Side-chain swaps in a nanobody against a Flavobacteriales HMA domain-containing protein

The site on this HMA domain-containing protein from Flavobacteriales posed a problem of mixed chemistry. Its helices and loops placed several acidic side chains and a lysine beside nonpolar alanine, leucine and isoleucine residues. A binder had to cover the nonpolar surface without stripping water from charged groups and leaving them unpartnered.

Target sequence: MDNTNIQFKTNLNCSNCVGKVTADLNEAVGEGQWTVDTTVSDKILTVKNDALTAEEVVNIIKKKGFKAESL

Starting nanobody (VHH) sequence: QVQLVESGGGSVQAGGSLRLSCAASGYTASTKPMGWFRQAPGKEREGVAALDALVDMTYYADSVKGRFTVSLDNAKNTVYLQMNSLKPEDTALYYCAAAARYRRERLAESSYNYWGQGTQVTVSA

In silico complex, binder last:
């Protein structure tokens, strides 16, 4: 059931940056239901379910001082 | 022990305003949704407004959009409902509610575990 993936460009440039959003994403989206690929320039966040809208995910990221844009 | 104490209810003529407060103790309002519900005589309790501070968003029933505003004073651990342009159909017992764990259905009664005793709002024509 994973054709519902929603992706975002972010500036989560490193593991420490990802760490700053991890607790909130785990709480709102669920552990194991999201990933961040920091090996690409766009630092792609993938959300693997529809627990939140794209706007809600973006707000979690922005609240921690980072940027996100839904693709 | 979680306690929610509503205040600010009263009687007002149509077109008036009231501000409800919900002071929470034993609960951290910034981590899980909090909501306002209302129950008019002979009707089921319905969601009115909710604040989800984790995603920094507010949610409103269509019947109150543009008239009601929910907000949080984090320092006082108090949620407010500013009700403007009140109508007689807003007459109800208003309840503050808090979720025991994160729930995405912010206006659904089933998402909430802790409830206040309610404060009466009466709007006369």
């Amino acid at each position: 059931m994973d054709n519902t993936n929603i992706q975002f460009k972010t500036n989560l440039n490193c593991s420490n940056c990802v760490g700053k959003v991890t607790a909130d994403l785990n709480e709102a989206v669920g552990e194991g239901q999201w990933t961040v690929d920091t090996t690409v320039s766009d630092k792609i966040l993938t959300v693997k379910n529809d627990a939140l809208t794209a706007e809600e995910v973006v707000n979690i990221i922005k609240k921690k001082g980072f940027k996100a844009e839904s693709l | 022990q979680v306690q929610l104490v509503e205040s600010g209810g009263g009687s007002v003529q149509a077109g008036g305003s009231l501000r409800l407060s919900c002071a929470a103790s034993g609960y951290t309002a910034s981590t899980k949704p909090m909501g306002w519900f209302r129950q008019a005589p002979g009707k089921e309790r319905e969601g009115v407004a909710a604040l989800d501070a984790l995603v920094d968003m507010t949610y409103y029933a269509d019947s109150v959009k543009g008239r009601f505003t929910v907000s949080l004073d984090n320092a006082k651990n108090t949620v407010y409902l500013q009700m403007n342009s009140l109508k007689p159909e807003d007459t109800a017992l208003y309840y503050c509610a808090a979720a025991a764990r994160y729930r995405r259905e912010r206006l659904a009664e089933s998402s909430y575990n802790y409830w206040g005793q309610g404060t009466q709002v009466t709007v006369s024509a």

All structures and binding outcomes described here were computed, not measured. Residues are numbered sequentially along each chain, not by an antibody convention. Every swap was made in the binder, on the best design so far, and target residues are labelled as such.

Round 1 combined Tyr59Leu in CDR2 with Arg104Phe and Arg106Lys in CDR3. Tyr59 had formed a hydrogen bond and Arg106 a salt bridge with target Glu56, while Arg104 had rested against target Ala51. Following these swaps, the complex showed greatly impaired predicted binding relative to the starting design. The variant could not be placed reliably, but disturbing both polar partners of one carboxylate was a plausible cause.

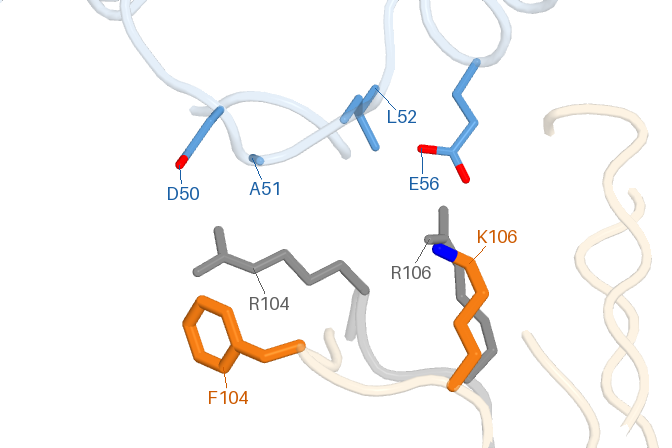
Arg104Phe and Arg106Lys, with old side chains in gray, new ones in orange, and target Asp50, Ala51, Leu52 and Glu56 in blue. Here and below, any dashes link polar atoms that lie close in one sampled model; some don't hold up in repeat predictions, and the text doesn't count them.

Round 2 tested Tyr102Trp in CDR3, where the tyrosine had lain against target Glu27 and Ala28. Modelled binding deteriorated sharply. No dependable arrangement emerged, and the larger indole may not have fitted these surroundings.

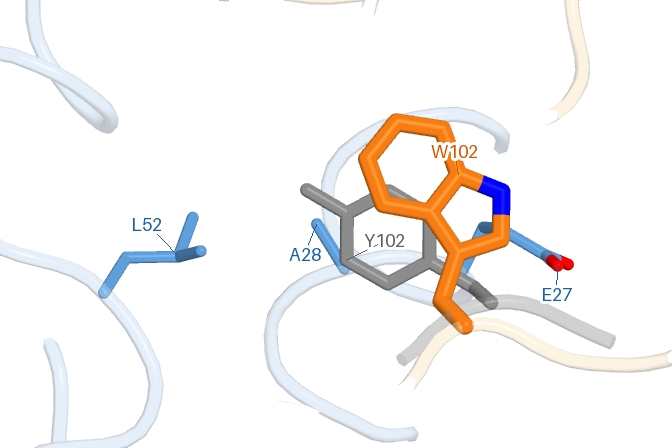
Tyr102Trp with target Glu27, Ala28 and Leu52.

Round 3 paired Tyr59Trp with Arg104Lys, replacing a hydrogen-bond partner of target Glu56 and a contact with target Ala51. Compared with the starting design, the pair was predicted to reduce affinity. The new contacts were uncertain, although tryptophan might have been unable to put a donor where the tyrosine hydroxyl had been.

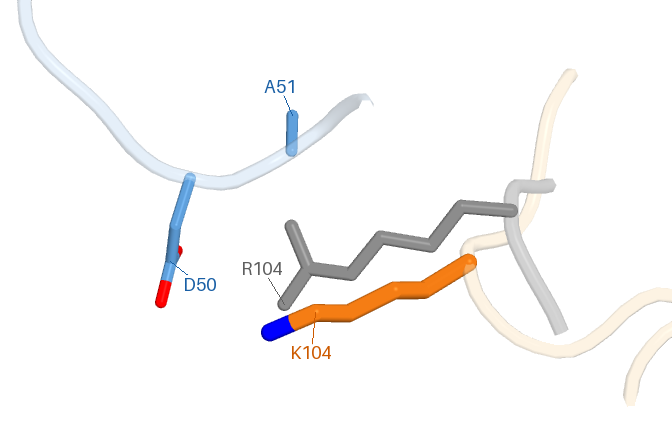
Arg104Lys with target Asp50 and Ala51.

Round 4 introduced Val55Pro and Asp56Gly in CDR2, along with Arg106Leu. Val55 had lain against target Glu56 and Ile60 and made a backbone hydrogen bond to target Asn59, which Asp56 had grazed. Arg106 had paired with target Glu56. With these swaps, binding was expected to weaken greatly. The binder's position was unresolved. Leucine could not keep the salt bridge, and adjacent proline and glycine may have reshaped the loop.

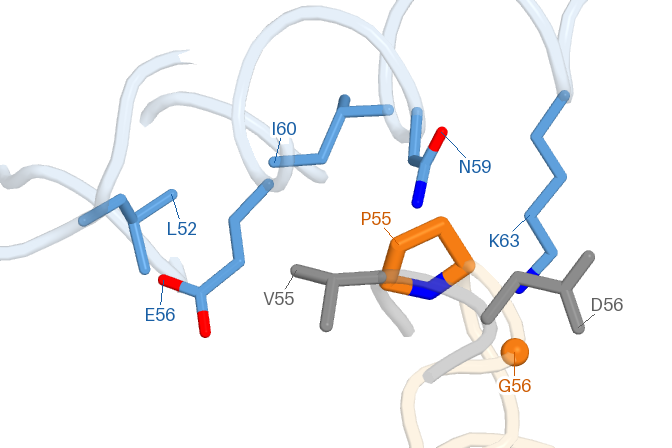
Val55Pro and Asp56Gly with target Leu52, Glu56, Asn59, Ile60 and Lys63.

Round 5 combined Leu54Arg, Asp56Gly and Arg106Met. Leu54 in CDR2 had covered target Asp24, Glu27 and Ala28, with Asp56 near target Asn59 and Arg106 bridging to target Glu56. Once the swaps were introduced, the computed interaction weakened markedly, leaving no clear binding geometry. An arginine near one acidic patch apparently did not make up for removing one from another.

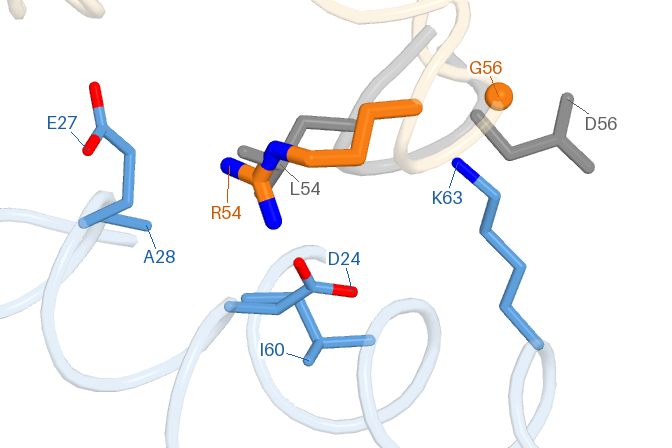
Leu54Arg and Asp56Gly with target Asp24, Glu27, Ala28, Ile60 and Lys63.

Round 6 tested Arg104Thr alone, at the contact with target Ala51. Following the swap, the complex showed improved predicted binding, and Thr104 was carried forward. The threonine only brushed target Ala28, Ala51 and Leu52, so added contact did not readily explain the gain. A short, neutral side chain may have been easier to accommodate in this arrangement than an arginine without a salt bridge.

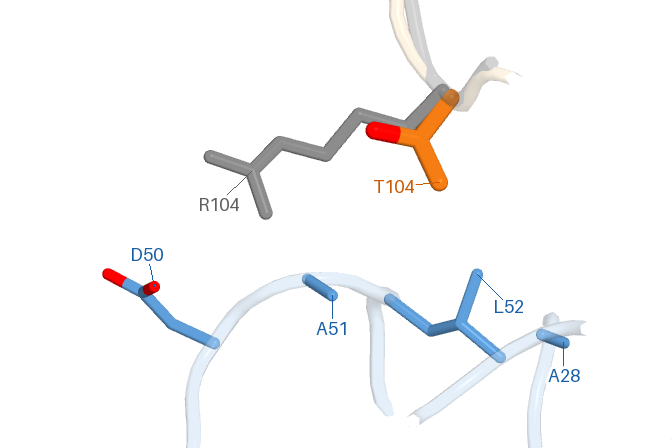
Arg104Thr with target Ala28, Asp50, Ala51 and Leu52.

Round 7 paired Leu54Phe with Arg106Val. Leu54 by then lay against target Asp24, Glu27 and Ile60, and Arg106 still paired with target Glu56. Predicted binding deteriorated severely, and no trustworthy placement was found. The lost charge pair, the bulkier ring or both could have been responsible.

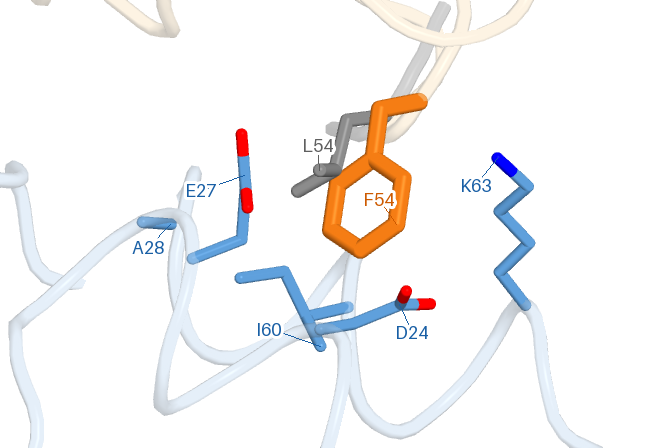
Leu54Phe with target Asp24, Glu27, Ala28, Ile60 and Lys63.

Round 8 introduced Asp56Met and Arg106His, altering the marginal contact with target Asn59 and the salt bridge to target Glu56. Compared with the best design so far, the pair was predicted to reduce affinity greatly. Met56 settled against target Lys63, but His106 scarcely reached target Glu56. Histidine, shorter and mostly neutral, was probably a poor substitute for arginine.

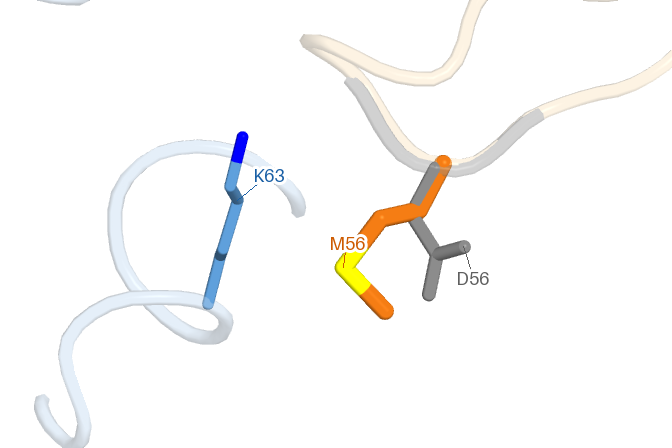
Asp56Met with target Lys63.

Round 9 applied Tyr102Trp to the Thr104 design, in which the tyrosine still met target Glu27 and Ala28. With this swap, binding was expected to weaken greatly. The tryptophan's contacts could not be assigned, and shortening residue 104 had apparently not helped it fit.

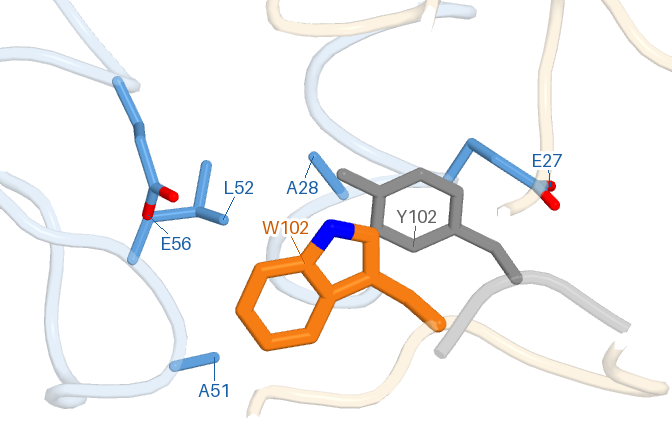
Tyr102Trp with target Glu27, Ala28, Ala51, Leu52 and Glu56.

Round 10 combined Ser30Thr in CDR1 with Asp56Met. Ser30 had made no lasting contact with the target, and Asp56 had only grazed target Asn59. Once both were introduced, the modelled interaction strengthened, and both were kept. Thr30 also lacked a steady contact, whereas Met56 lay along target Asn59 and Lys63. A flexible, nonpolar chain could suit the hydrocarbon stem of that lysine, although neither swap was tested alone. The result also pointed to Arg106His as the likely liability in round 8.

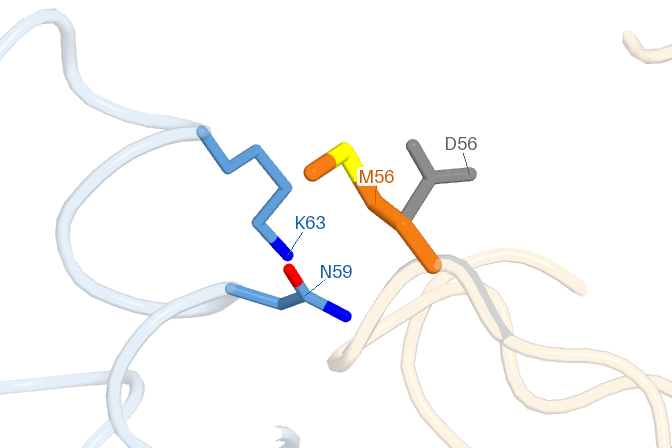
Asp56Met with target Asn59 and Lys63.

Round 11 tested Tyr102Trp in this updated design, again at the contact with target Glu27 and Ala28. Following the swap, the complex showed strongly impaired predicted binding and no well-defined geometry. Thr30 and Met56 seemingly did nothing to accommodate the indole.

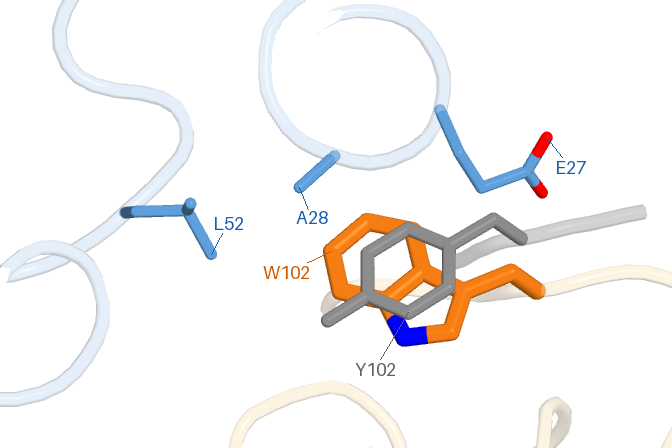
Tyr102Trp with target Glu27, Ala28 and Leu52.

Round 12 combined Tyr59Lys, Tyr102Trp and Thr104Arg. Tyr59 had hydrogen-bonded to target Glu56, Tyr102 had met target Glu27 and Ala28, and Thr104 had rested on target Ala51. Computed binding deteriorated steeply, and the new contacts were indeterminate. Despite its complementary charge, lysine may not have reproduced the hydrogen bond of Tyr59, but Tyr102Trp alone had already caused a large loss.

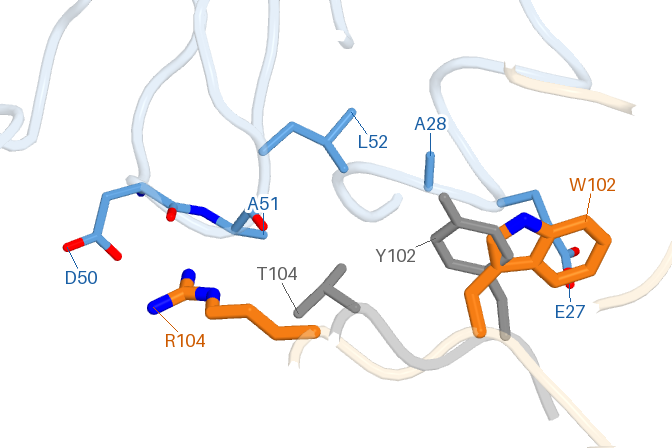
Tyr102Trp and Thr104Arg with target Glu27, Ala28, Asp50, Ala51 and Leu52.

Round 13 paired Val55Leu with Tyr102Arg. Val55 had sat against target Glu56 and Ile60, and Tyr102 against target Glu27 and Ala28. Relative to the best design so far, the pair was predicted to reduce affinity substantially. No reliable structure resulted. Leucine may have crowded the helix, or arginine may have lacked the packing surface of an aromatic ring.

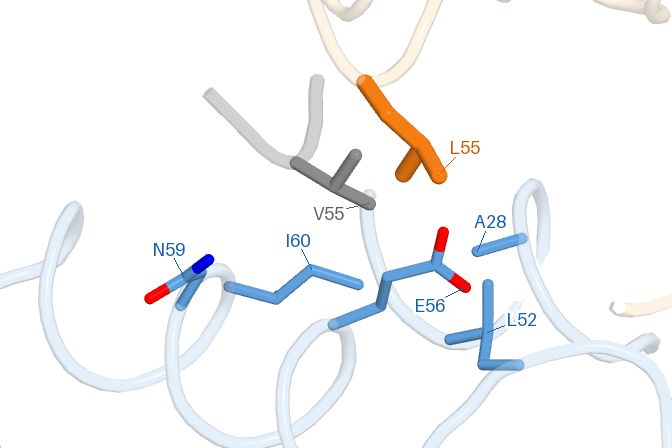
Val55Leu with target Ala28, Leu52, Glu56, Asn59 and Ile60.

Round 14 combined Asp52Ala in CDR2 with Tyr102Trp and Thr104Arg. Asp52 had made no lasting target contact, Tyr102 had met target Glu27 and Ala28, and Thr104 had touched target Ala51. With these swaps, binding was expected to improve, and all three were carried forward.

Trp102 hydrogen-bonded to target Glu27 and covered target Ala28 and Leu52, while Arg104 lay against target Thr53. Binder Lys32 gained packing and a salt bridge with target Glu27, and Arg106 added a hydrogen bond to the backbone of target Ala51. Binder Leu54 lost contact with target Ile60, as did binder Met57 with target Glu56. Ala52 itself had no steady target contact. Removing a negative charge may have let the binder settle differently on this acidic surface, making room for the indole. However, round 12 had differed at position 59 as well as 52, so the effect of Asp52Ala was not isolated.

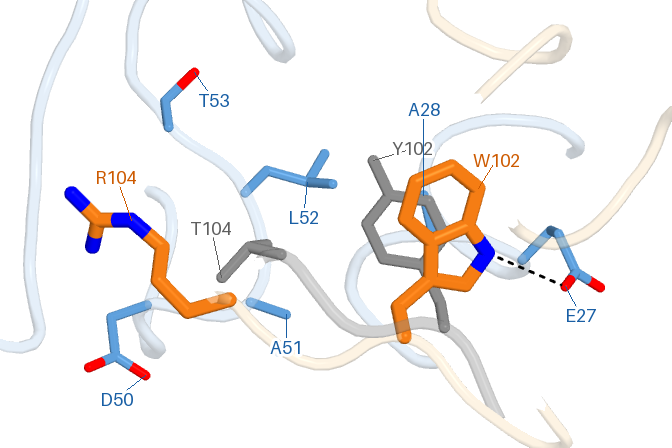
Tyr102Trp and Thr104Arg with target Glu27, Ala28, Asp50, Ala51, Leu52 and Thr53.

Round 15 introduced Leu54Val and Met56Phe. Leu54 had contacted target Asp24 and Glu27 and made a backbone hydrogen bond to target Lys63, while Met56 had lain along target Asn59 and Lys63. Once the swaps were made, the predicted interaction weakened greatly, and the binder's placement became uncertain. Valine may have been too short, or phenylalanine too rigid to follow the helix surface.

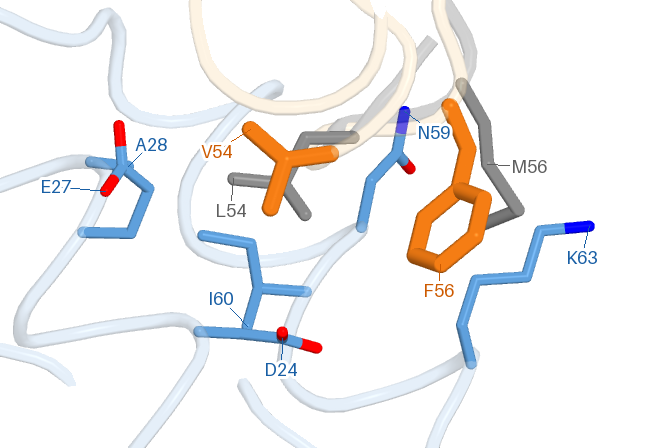
Leu54Val and Met56Phe with target Asp24, Glu27, Ala28, Asn59, Ile60 and Lys63.

Round 16 paired Thr28Ile with Thr30Ser, at CDR1 positions with no persistent target contact. Following the swaps, the complex showed essentially unchanged predicted binding, and neither was kept. The new side chains did not engage the target, although binder Val55 gained a contact with target Leu52. Tolerance of serine at position 30 was consistent with Met56 having supplied the gain in round 10.

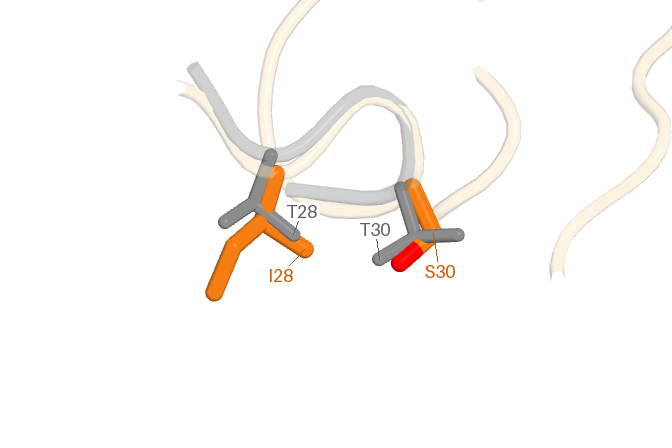
Thr28Ile and Thr30Ser, with no target residue near enough to be drawn.

The best design overall came from round 14 and carried Ser30Thr, Asp52Ala, Asp56Met and Tyr102Trp, with position 104 restored to arginine. It was predicted to bind far better than the starting design, with moderate confidence in the modelled interface.

Final sequence: QVQLVESGGGSVQAGGSLRLSCAASGYTATTKPMGWFRQAPGKEREGVAALAALVMMTYYADSVKGRFTVSLDNAKNTVYLQMNSLKPEDTALYYCAAAARWRRERLAESSYNYWGQGTQVTVSA

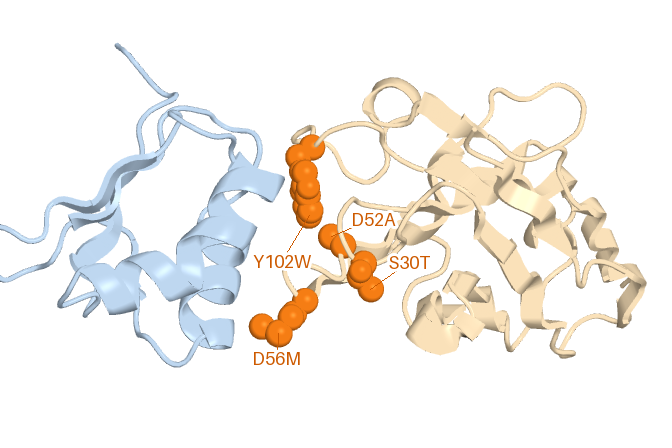
The final complex, with the target in pale blue, the binder in pale orange and side chains differing from the start as orange spheres.

The predictions favored a binder that gave the target's glutamates polar partners: Tyr59 and Arg106 for target Glu56, and Lys32 and Trp102 for target Glu27. They also favored nonpolar, nonaromatic CDR2 side chains along the helices, namely Leu54, Val55, Met56 and Met57, with backbone hydrogen bonds to target Asn59 and Lys63. Binder position 102 suited an aromatic ring, but tryptophan was favored only alongside Ala52 and Arg104 with Tyr59 retained. In the starting context, position 104 did better as threonine. The predictions disfavored every variant that replaced Arg106, Tyr59, Leu54 or Val55, even with a similar residue, although those swaps were always made together with others.